# Side-chain variants of a minibinder for a GIY-YIG nuclease family protein

The target was a bacterial GIY-YIG nuclease family protein.

Target sequence: MEGLYSVYMVRCSDGSLYTGYTVDVARRVASHNAGTGARYTRSRRPVSLAAEAAFPTRHEAMRAEALIKRLDRAEKLALTRLYGVDPDRFRAAVAALIA

Starting binder sequence: MSPKETWREILRELMGPEIDAFFALVDSLSDEQLRELAEKLKEAAAEAFRRYEEEEDGELAERYREAHAHLSLMLLYIRVVLKERAQ

The predicted pose of the binder on its target:
């Protein structure tokens, strides 16, 4: 694994997707499920990891987060499905979108 | 590799070589025509999702879900192409 900063997506209990960035995805997802993560996810627990990708810089992870947040639900779902097939392809796709 | 080439490789691996016809079509279109194509793809993706929600046969439902995902990735590819042309 290269990189210290990850963009991630979680699937919420209502089926919605939440996007963020963090240095520790597992800890952040646990924080969401404990109710200490974000206001959006607090009422939509439990959440589960839908996708993640690590980047060398905070700037790249922030750009990835901002880009993914602007996508339509269909586009977000398609990216999470790509992650399910191959996480490396998900990372490459996101890296290319923010390049 | 360029962003466009990266996405071509991803889509080719996921959808097979028939996607090359789509790449050729996209290359032949103006920016305005690409935006029109993107709107048609959005409509097709929305239709695939509606059919997925309505379909009771699990195998056919999964085919609609896959079509929705593939069409949505094709839309993202058009974003990449338009961004490249703007540079």
């Amino acid at each position: 694994m290269e990189g210290l900063y990850s963009v991630y997506m979680v699937r919420c209990s209502d089926g919605s997707l939440y996007t963020g960035y963090t240095v520790d995805v597992a800890r952040r997802v646990a924080s969401h499920n404990a109710g200490t993560g974000a206001r959006y996810t607090r009422s939509r627990r439990p959440v589960s990891l839908a996708a993640e990708a690590a980047f060398p810089t905070r700037h790249e992870a922030m750009r990835a987060e901002a880009l993914i947040k602007r996508l339509d639900r269909a586009e977000k779902l398609a990216l999470t499905r790509l992650y399910g097939v191959d996480p490396d392809r998900f990372r490459a796709a996101v890296a290319a979108l923010i390049a | 590799m360029s962003p466009k080439e990266t996405w071509r490789e991803i889509l080719r691996e996921l959808m097979g070589p028939e996607i090359d016809a789509f790449f050729a079509l996209v290359d032949s279109l103006s920016d305005e025509q690409l935006r029109e194509l993107a709107e048609k793809l959005k409509e097709a993706a929305a239709e695939a999702f509606r059919r997925y929600e309505e379909e009771e046969d699990g195998e056919l439902a999964e085919r609609y879900r896959e079509a929705h995902a593939h069409l949505s990735l094709m839309l993202l590819y058009i974003r990449v192409v338009l961004k490249e042309r703007a540079q």

All structures and effects on binding described here were inferred by computation, and none was measured.

## Helix 4 and the start of helix 1

Trial 1 made the mutation p.Ala69Ser in binder helix 4, where alanine rested against target Arg81. The variant was expected to be a stronger binder and became the incumbent, the design on which further mutations were made. Ser69 only grazed target Ala78 and Arg81, while binder Arg79 gained a contact with target Leu71. These small shifts did not clearly explain the gain.

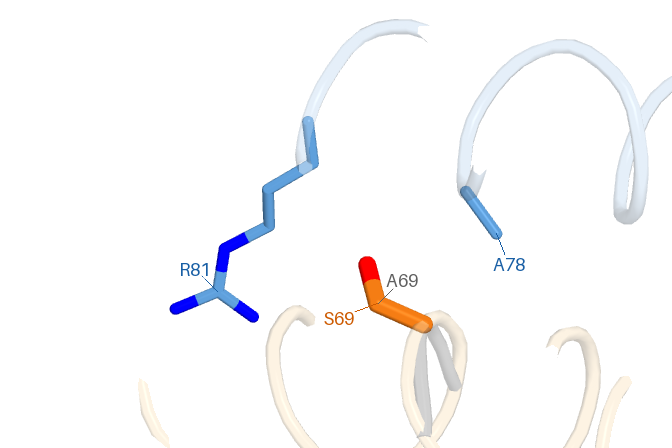
The p.Ala69Ser site with target Ala78 and Arg81, showing the old side chain in gray, the new one in orange and target residues in blue. Throughout, dashed lines are the polar contacts of just the one model drawn; the text goes by what most predictions agree on, which may be fewer bonds.

Trial 2, p.Lys83Phe, replaced a helix 4 lysine that hydrogen-bonded to the backbone of target Leu97 and Ala99 and lay near the similarly charged target Arg63. A much weaker binder was expected, so the incumbent stayed. Phe83 made neither bond and only brushed target Leu67. A rigid, bulky ring probably fitted poorly beside the end of the target chain.

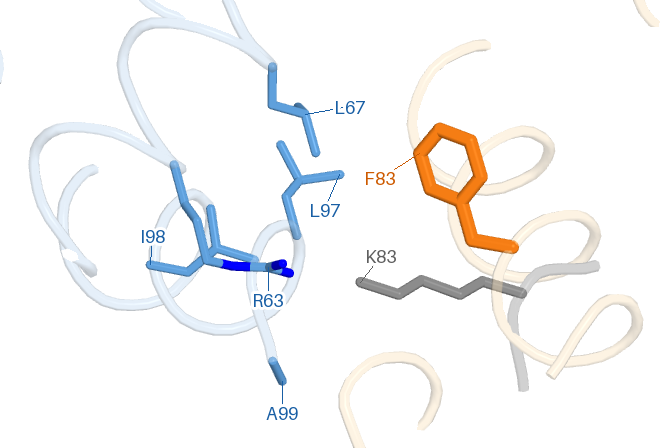
The p.Lys83Phe site with target Arg63, Leu67, Leu97, Ile98 and Ala99.

In trial 3, p.Pro3Val altered the start of helix 1, where proline lay against target Ala96. This design was expected to be a far weaker binder and was set aside. It could not be placed reliably on the target. Proline often suits the first turn of a helix, and its ring may have both shaped that turn and supplied a compact contact.

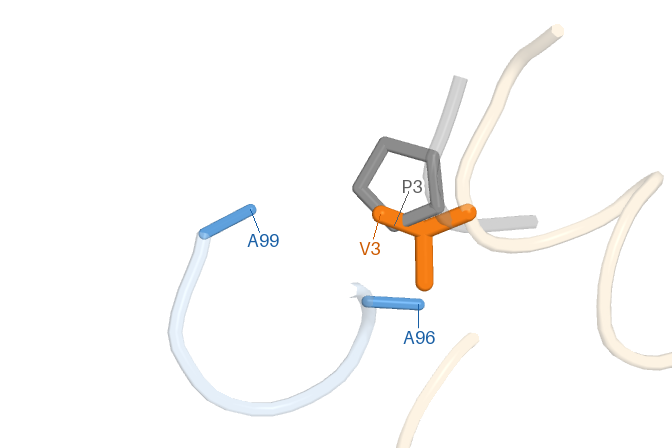
The p.Pro3Val site with target Ala96 and Ala99.

Trial 4 introduced p.Leu75Glu at a helix 4 leucine that lightly touched the target's Glu75. Leucine was kept, because the variant was expected to be a much weaker binder. No dependable binding arrangement emerged. The new carboxylate was plausibly repelled by the target's acidic Asp72 and Glu75.

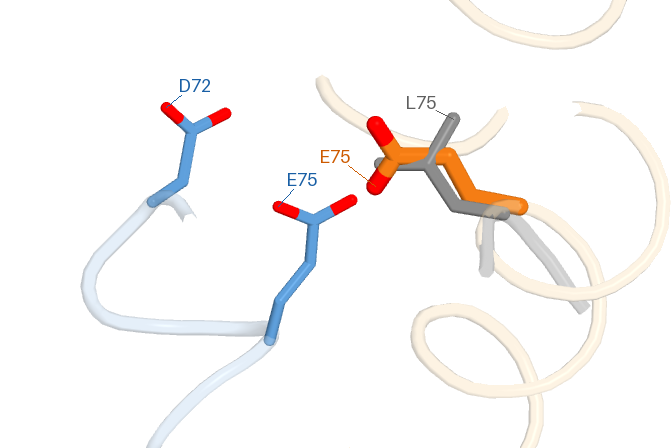
The p.Leu75Glu variant laid onto the earlier design's pose, with target Asp72 and Glu75.

Trial 5 made p.Leu76Arg at the neighboring residue, which nestled among target Leu71, Glu75, Leu79 and Leu97. The expectation was a far weaker binder, and the mutation was dropped. The modelled complex was too uncertain to read contacts from. Despite the nearby glutamate, this site was mostly hydrophobic, and burying a charge there was probably costly.

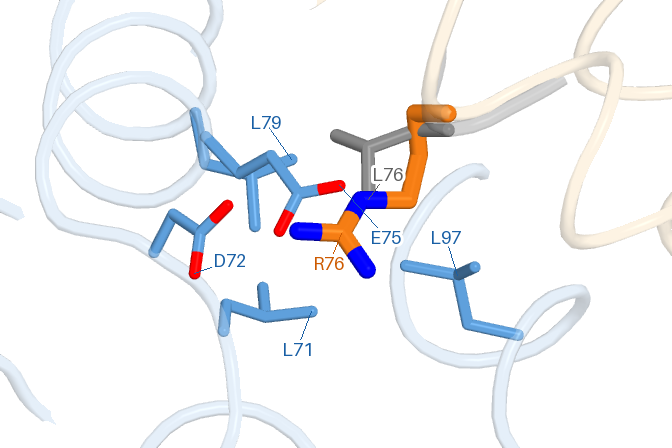
The p.Leu76Arg variant laid onto the earlier design's pose, with target Leu71, Glu75, Leu79 and Leu97.

## Around the target's C-terminal helix

Trial 6, p.Ile10Ala, shortened a helix 1 side chain that sat against target Leu82, Ala92 and Ala93. Expected to be a much weaker binder, the variant was discarded. Its position on the target was unresolved. A lone methyl group probably could not fill the nonpolar space that isoleucine had occupied.

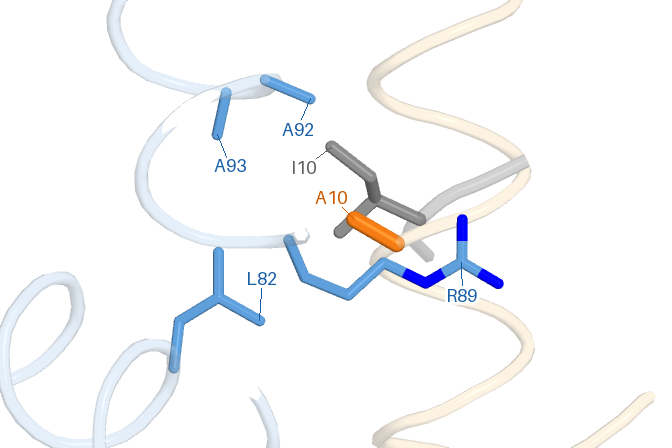
The p.Ile10Ala site with target Leu82, Arg89, Ala92 and Ala93.

With p.Lys83Met, trial 7 returned to the lysine that bonded to the backbone of target Leu97 and Ala99. The variant was expected to bind about as well as the incumbent, which kept its lysine. Met83 only skimmed those two residues. Either the hydrogen bonds contributed little, or their loss was offset by removing a positive charge near target Arg63. Their loss alone was therefore unlikely to explain the phenylalanine result.

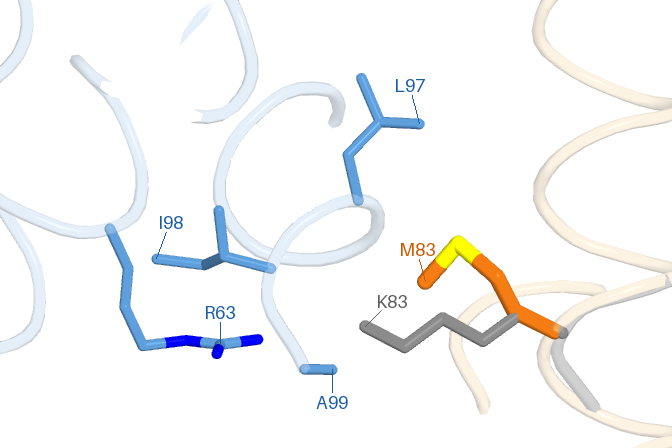
The p.Lys83Met site with target Arg63, Leu97, Ile98 and Ala99.

Trial 8 tested p.Ile10Val, taking one carbon from the side chain that spanned target Leu82, Ala92 and Ala93. A far weaker binder was expected, and isoleucine stayed. Val10 retained only the Leu82 contact, and binder Leu76 lost its packing with target Leu97. Since valine is also hydrophobic and β-branched, the site appeared to need isoleucine's reach.

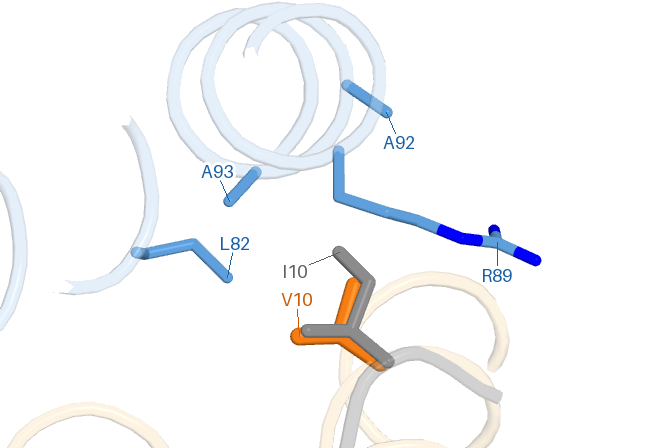
The p.Ile10Val site with target Leu82, Arg89, Ala92 and Ala93.

In trial 9, p.Trp7Lys replaced a helix 1 tryptophan that covered target Ala93 and Leu97 and hydrogen-bonded to the Ala93 backbone. The resulting design was expected to be a much weaker binder and was not retained. No convincing complex was predicted. An indole combines a broad nonpolar face with a fixed hydrogen-bond donor, which a flexible, charged lysine was unlikely to reproduce.

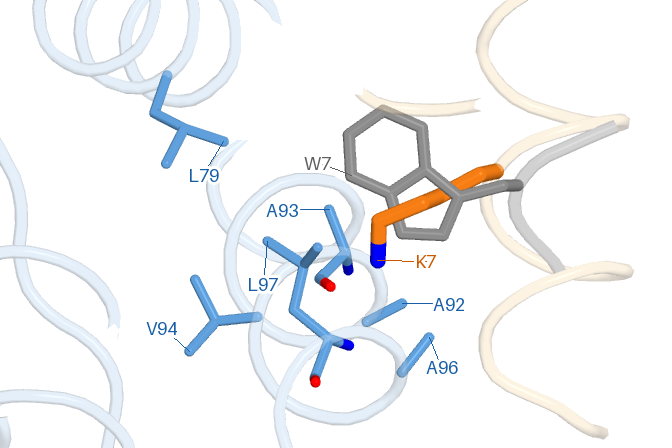
The p.Trp7Lys variant laid onto the earlier design's pose, with target residues including Leu79, Ala93 and Leu97.

## The target surface from Asp72 to Arg81, and a binder loop

Trial 10 made p.Arg65Met in helix 4, where arginine had only a glancing contact with target Arg81. This variant was expected to be a stronger binder and took over as the incumbent. Met65 lay against target Leu77 and Arg81, and binder Glu13 gained packing with target Arg89. Methionine probably helped by adding nonpolar contact while removing a positive charge from beside another.

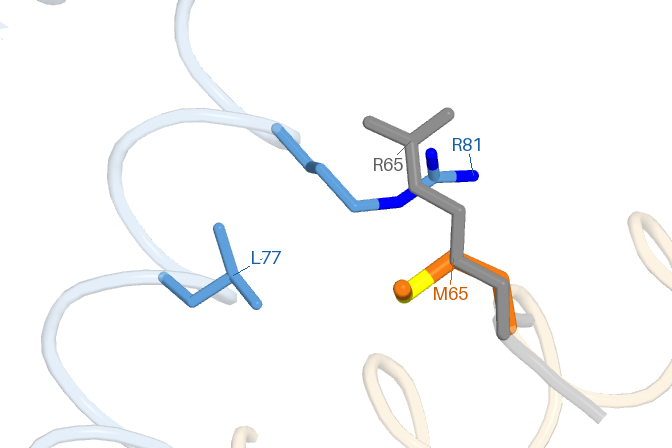
The p.Arg65Met site with target Leu77 and Arg81.

Trial 11, p.Leu73Thr, changed a helix 4 leucine that pressed against target Ala78. The incumbent stood, as a much weaker binder was expected. Thr73 scarcely reached Ala78. Binder Trp7 and Ser69 gained packing, but the losses included the contact of binder Ile10 with target Ala92 and a salt bridge from binder Glu62 to target Arg81. The shorter, more polar residue may have changed how both helices were seated.

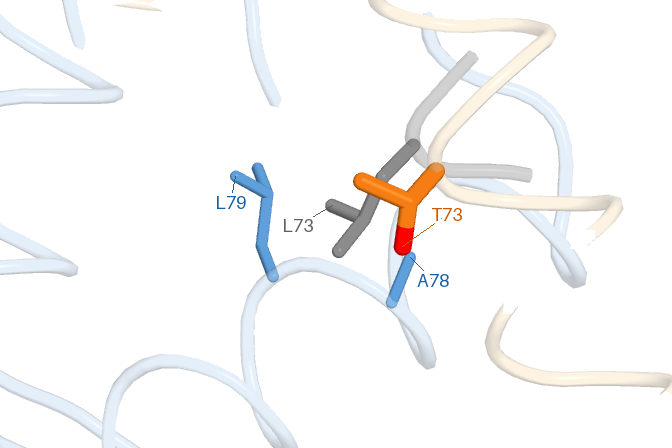
The p.Leu73Thr site with target Ala78 and Leu79.

Trial 12 placed p.Ser30Asp in a binder loop, at a serine with no persistent target contact. Expected binding was essentially unchanged, and serine was kept. Aspartate made no lasting contact either, so the position was probably too remote to matter.

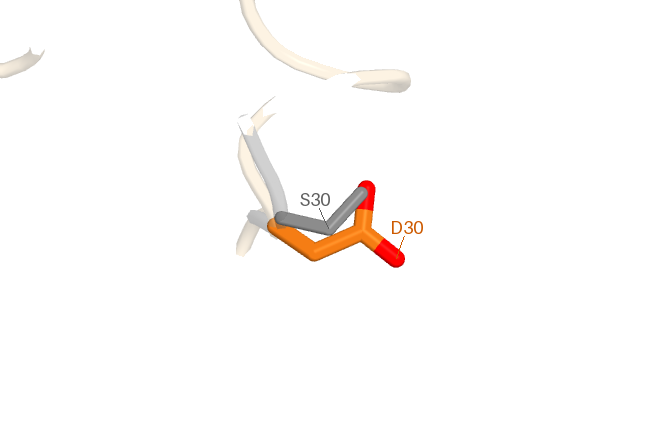
The p.Ser30Asp site, with no target residue close enough to be drawn.

In trial 13, p.Leu75Lys replaced the leucine that by then rested against target Glu75. A stronger binder was expected, making this the new incumbent. Lys75 formed salt bridges with target Asp72 and Glu75, and binder His68 gained contact with target Leu77. Binder Arg79 gave up its own bridge to Glu75, and binder Leu76 lost its packing with target Leu97. The opposite effects of lysine and glutamate at position 75 pointed to charge complementarity as the likely cause.

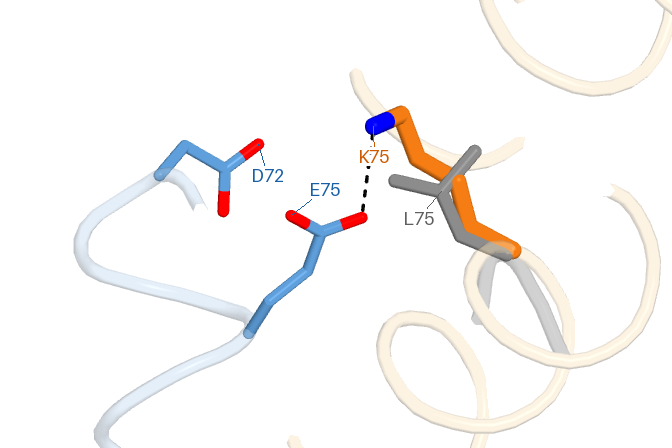
The p.Leu75Lys site with target Asp72 and Glu75.

## The edges of the helix 1 and helix 4 contacts

Trial 14 introduced p.Leu14Ile in helix 1, where leucine just reached target Val85. The variant was expected to be a comparable binder and was not adopted. Ile14 settled against target Leu82 instead, apparently trading one minor hydrophobic contact for another.

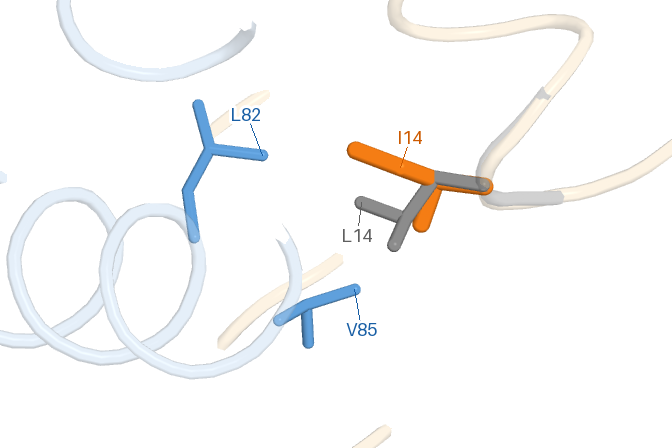
The p.Leu14Ile site with target Leu82 and Val85.

Trial 15, p.Glu13Leu, replaced the helix 1 glutamate that formed a salt bridge with target Arg89. Neither a stronger nor a weaker binder was expected, so glutamate remained. Binder Leu13 and Ile10 both leaned on Arg89. Exposed salt bridges often contribute little net energy, and packing along the arginine may have made up the difference.

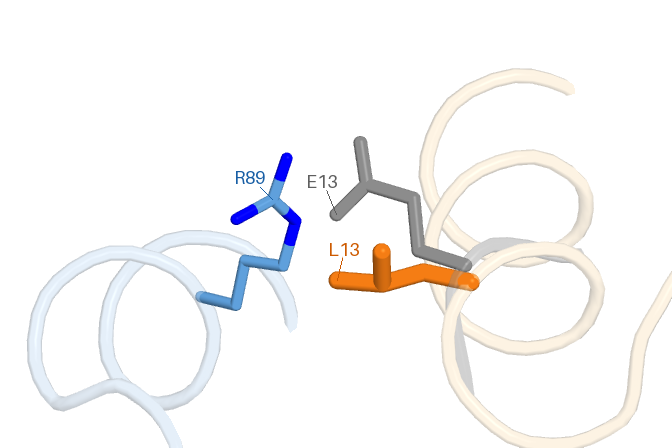
The p.Glu13Leu site with target Arg89.

Trial 16 applied p.Lys75Tyr to the lysine paired with target Asp72 and Glu75. The variant was expected to be a weaker binder, and lysine was retained. Tyr75 lay against both acids and hydrogen-bonded to Asp72. Binder Arg79 regained its bridge to target Glu75, while binder Leu76 exchanged target Leu71 for Leu97. A neutral hydrogen-bond donor seemed an incomplete substitute for a positive charge.

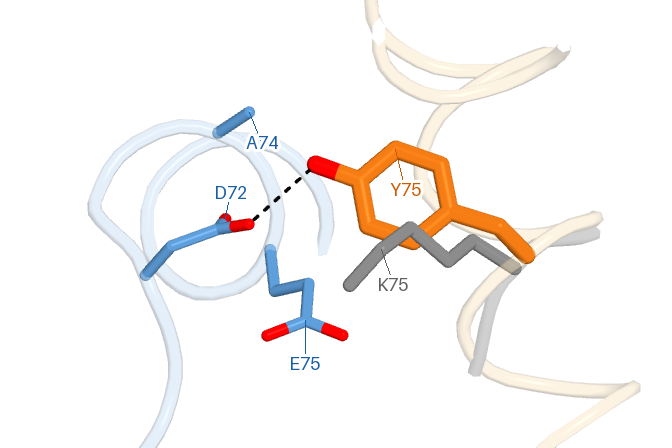
The p.Lys75Tyr site with target Asp72, Ala74 and Glu75.

In trial 17, p.Lys83Arg replaced the lysine that bonded to the backbone of target Leu97 and Ala99. A binder of similar strength was expected, leaving the incumbent in place. Arg83 kept those bonds and added both packing and a backbone hydrogen bond with target Ile98, but remained close to target Arg63. Like the methionine result, this suggested that hydrogen bonds here brought little net benefit.

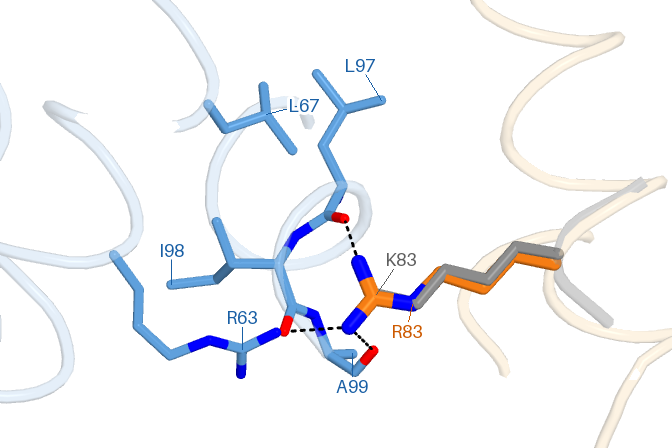
The p.Lys83Arg site with target Arg63, Leu67, Leu97, Ile98 and Ala99.

Trial 18 made p.Ser69Val at a serine that now touched target Ala78 and hydrogen-bonded to target Arg81. The two designs were expected to bind about equally well, and serine stayed. Val69 packed against both residues, while binder His68 lost its contact with target Leu77. The hydroxyl thus appeared dispensable when a small side chain supplied packing instead.

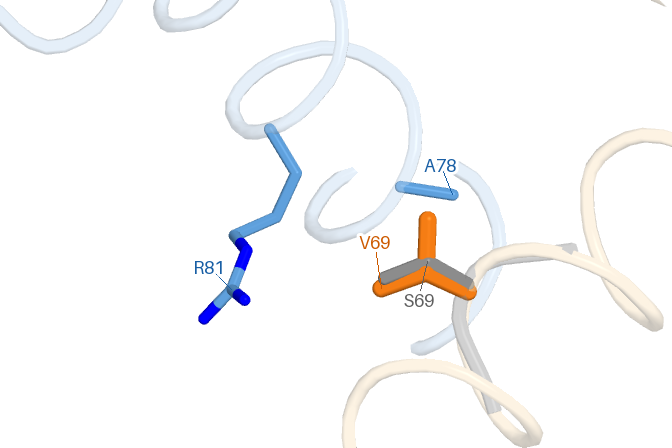
The p.Ser69Val site with target Ala78 and Arg81.

## The whole interface

The best design was the incumbent from trial 13, carrying p.Arg65Met/p.Ala69Ser/p.Leu75Lys. It was expected to be a far stronger binder than the starting design, and its interface was predicted with confidence.

Final binder sequence: MSPKETWREILRELMGPEIDAFFALVDSLSDEQLRELAEKLKEAAAEAFRRYEEEEDGELAERYMEAHSHLSLMKLYIRVVLKERAQ

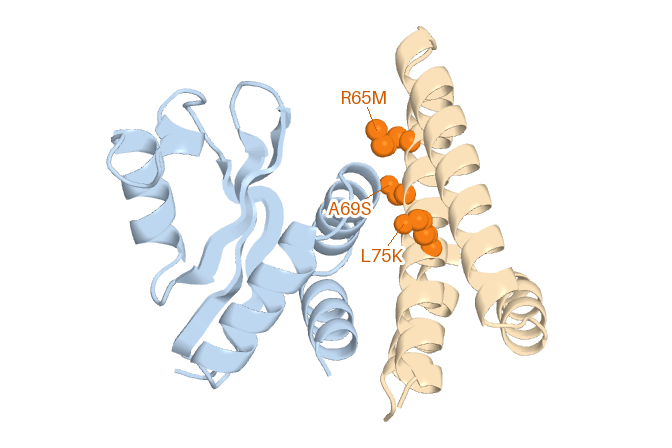
The final complex, with the target in pale blue, the binder in pale orange and side chains that differ from the start as orange spheres.

The predictions favored a nonpolar core built from two binder helices. On helix 1, Pro3, Trp7 and Ile10 covered target Leu82, Ala92, Ala93, Ala96 and Leu97. On helix 4, Leu73 met target Ala78, and Leu76 met target Leu71 and Leu79. Every replacement tried at these five positions greatly weakened predicted binding, which argued for keeping the proline and avoiding shorter or charged side chains at the other four.

Around that core, the predictions favored respecting the target's charges. Binder position 75 did best with a positive lysine facing target Asp72 and Glu75, less well with leucine or tyrosine, and very poorly with glutamate. Position 65, beside target Leu77 and Arg81, preferred neutral methionine to arginine. At position 69, serine outperformed alanine, and valine did about as well as serine. Position 83 accepted flexible lysine, arginine or methionine, but not phenylalanine. Positions 13, 14 and 30 each tolerated the one substitution tried, with no predicted gain.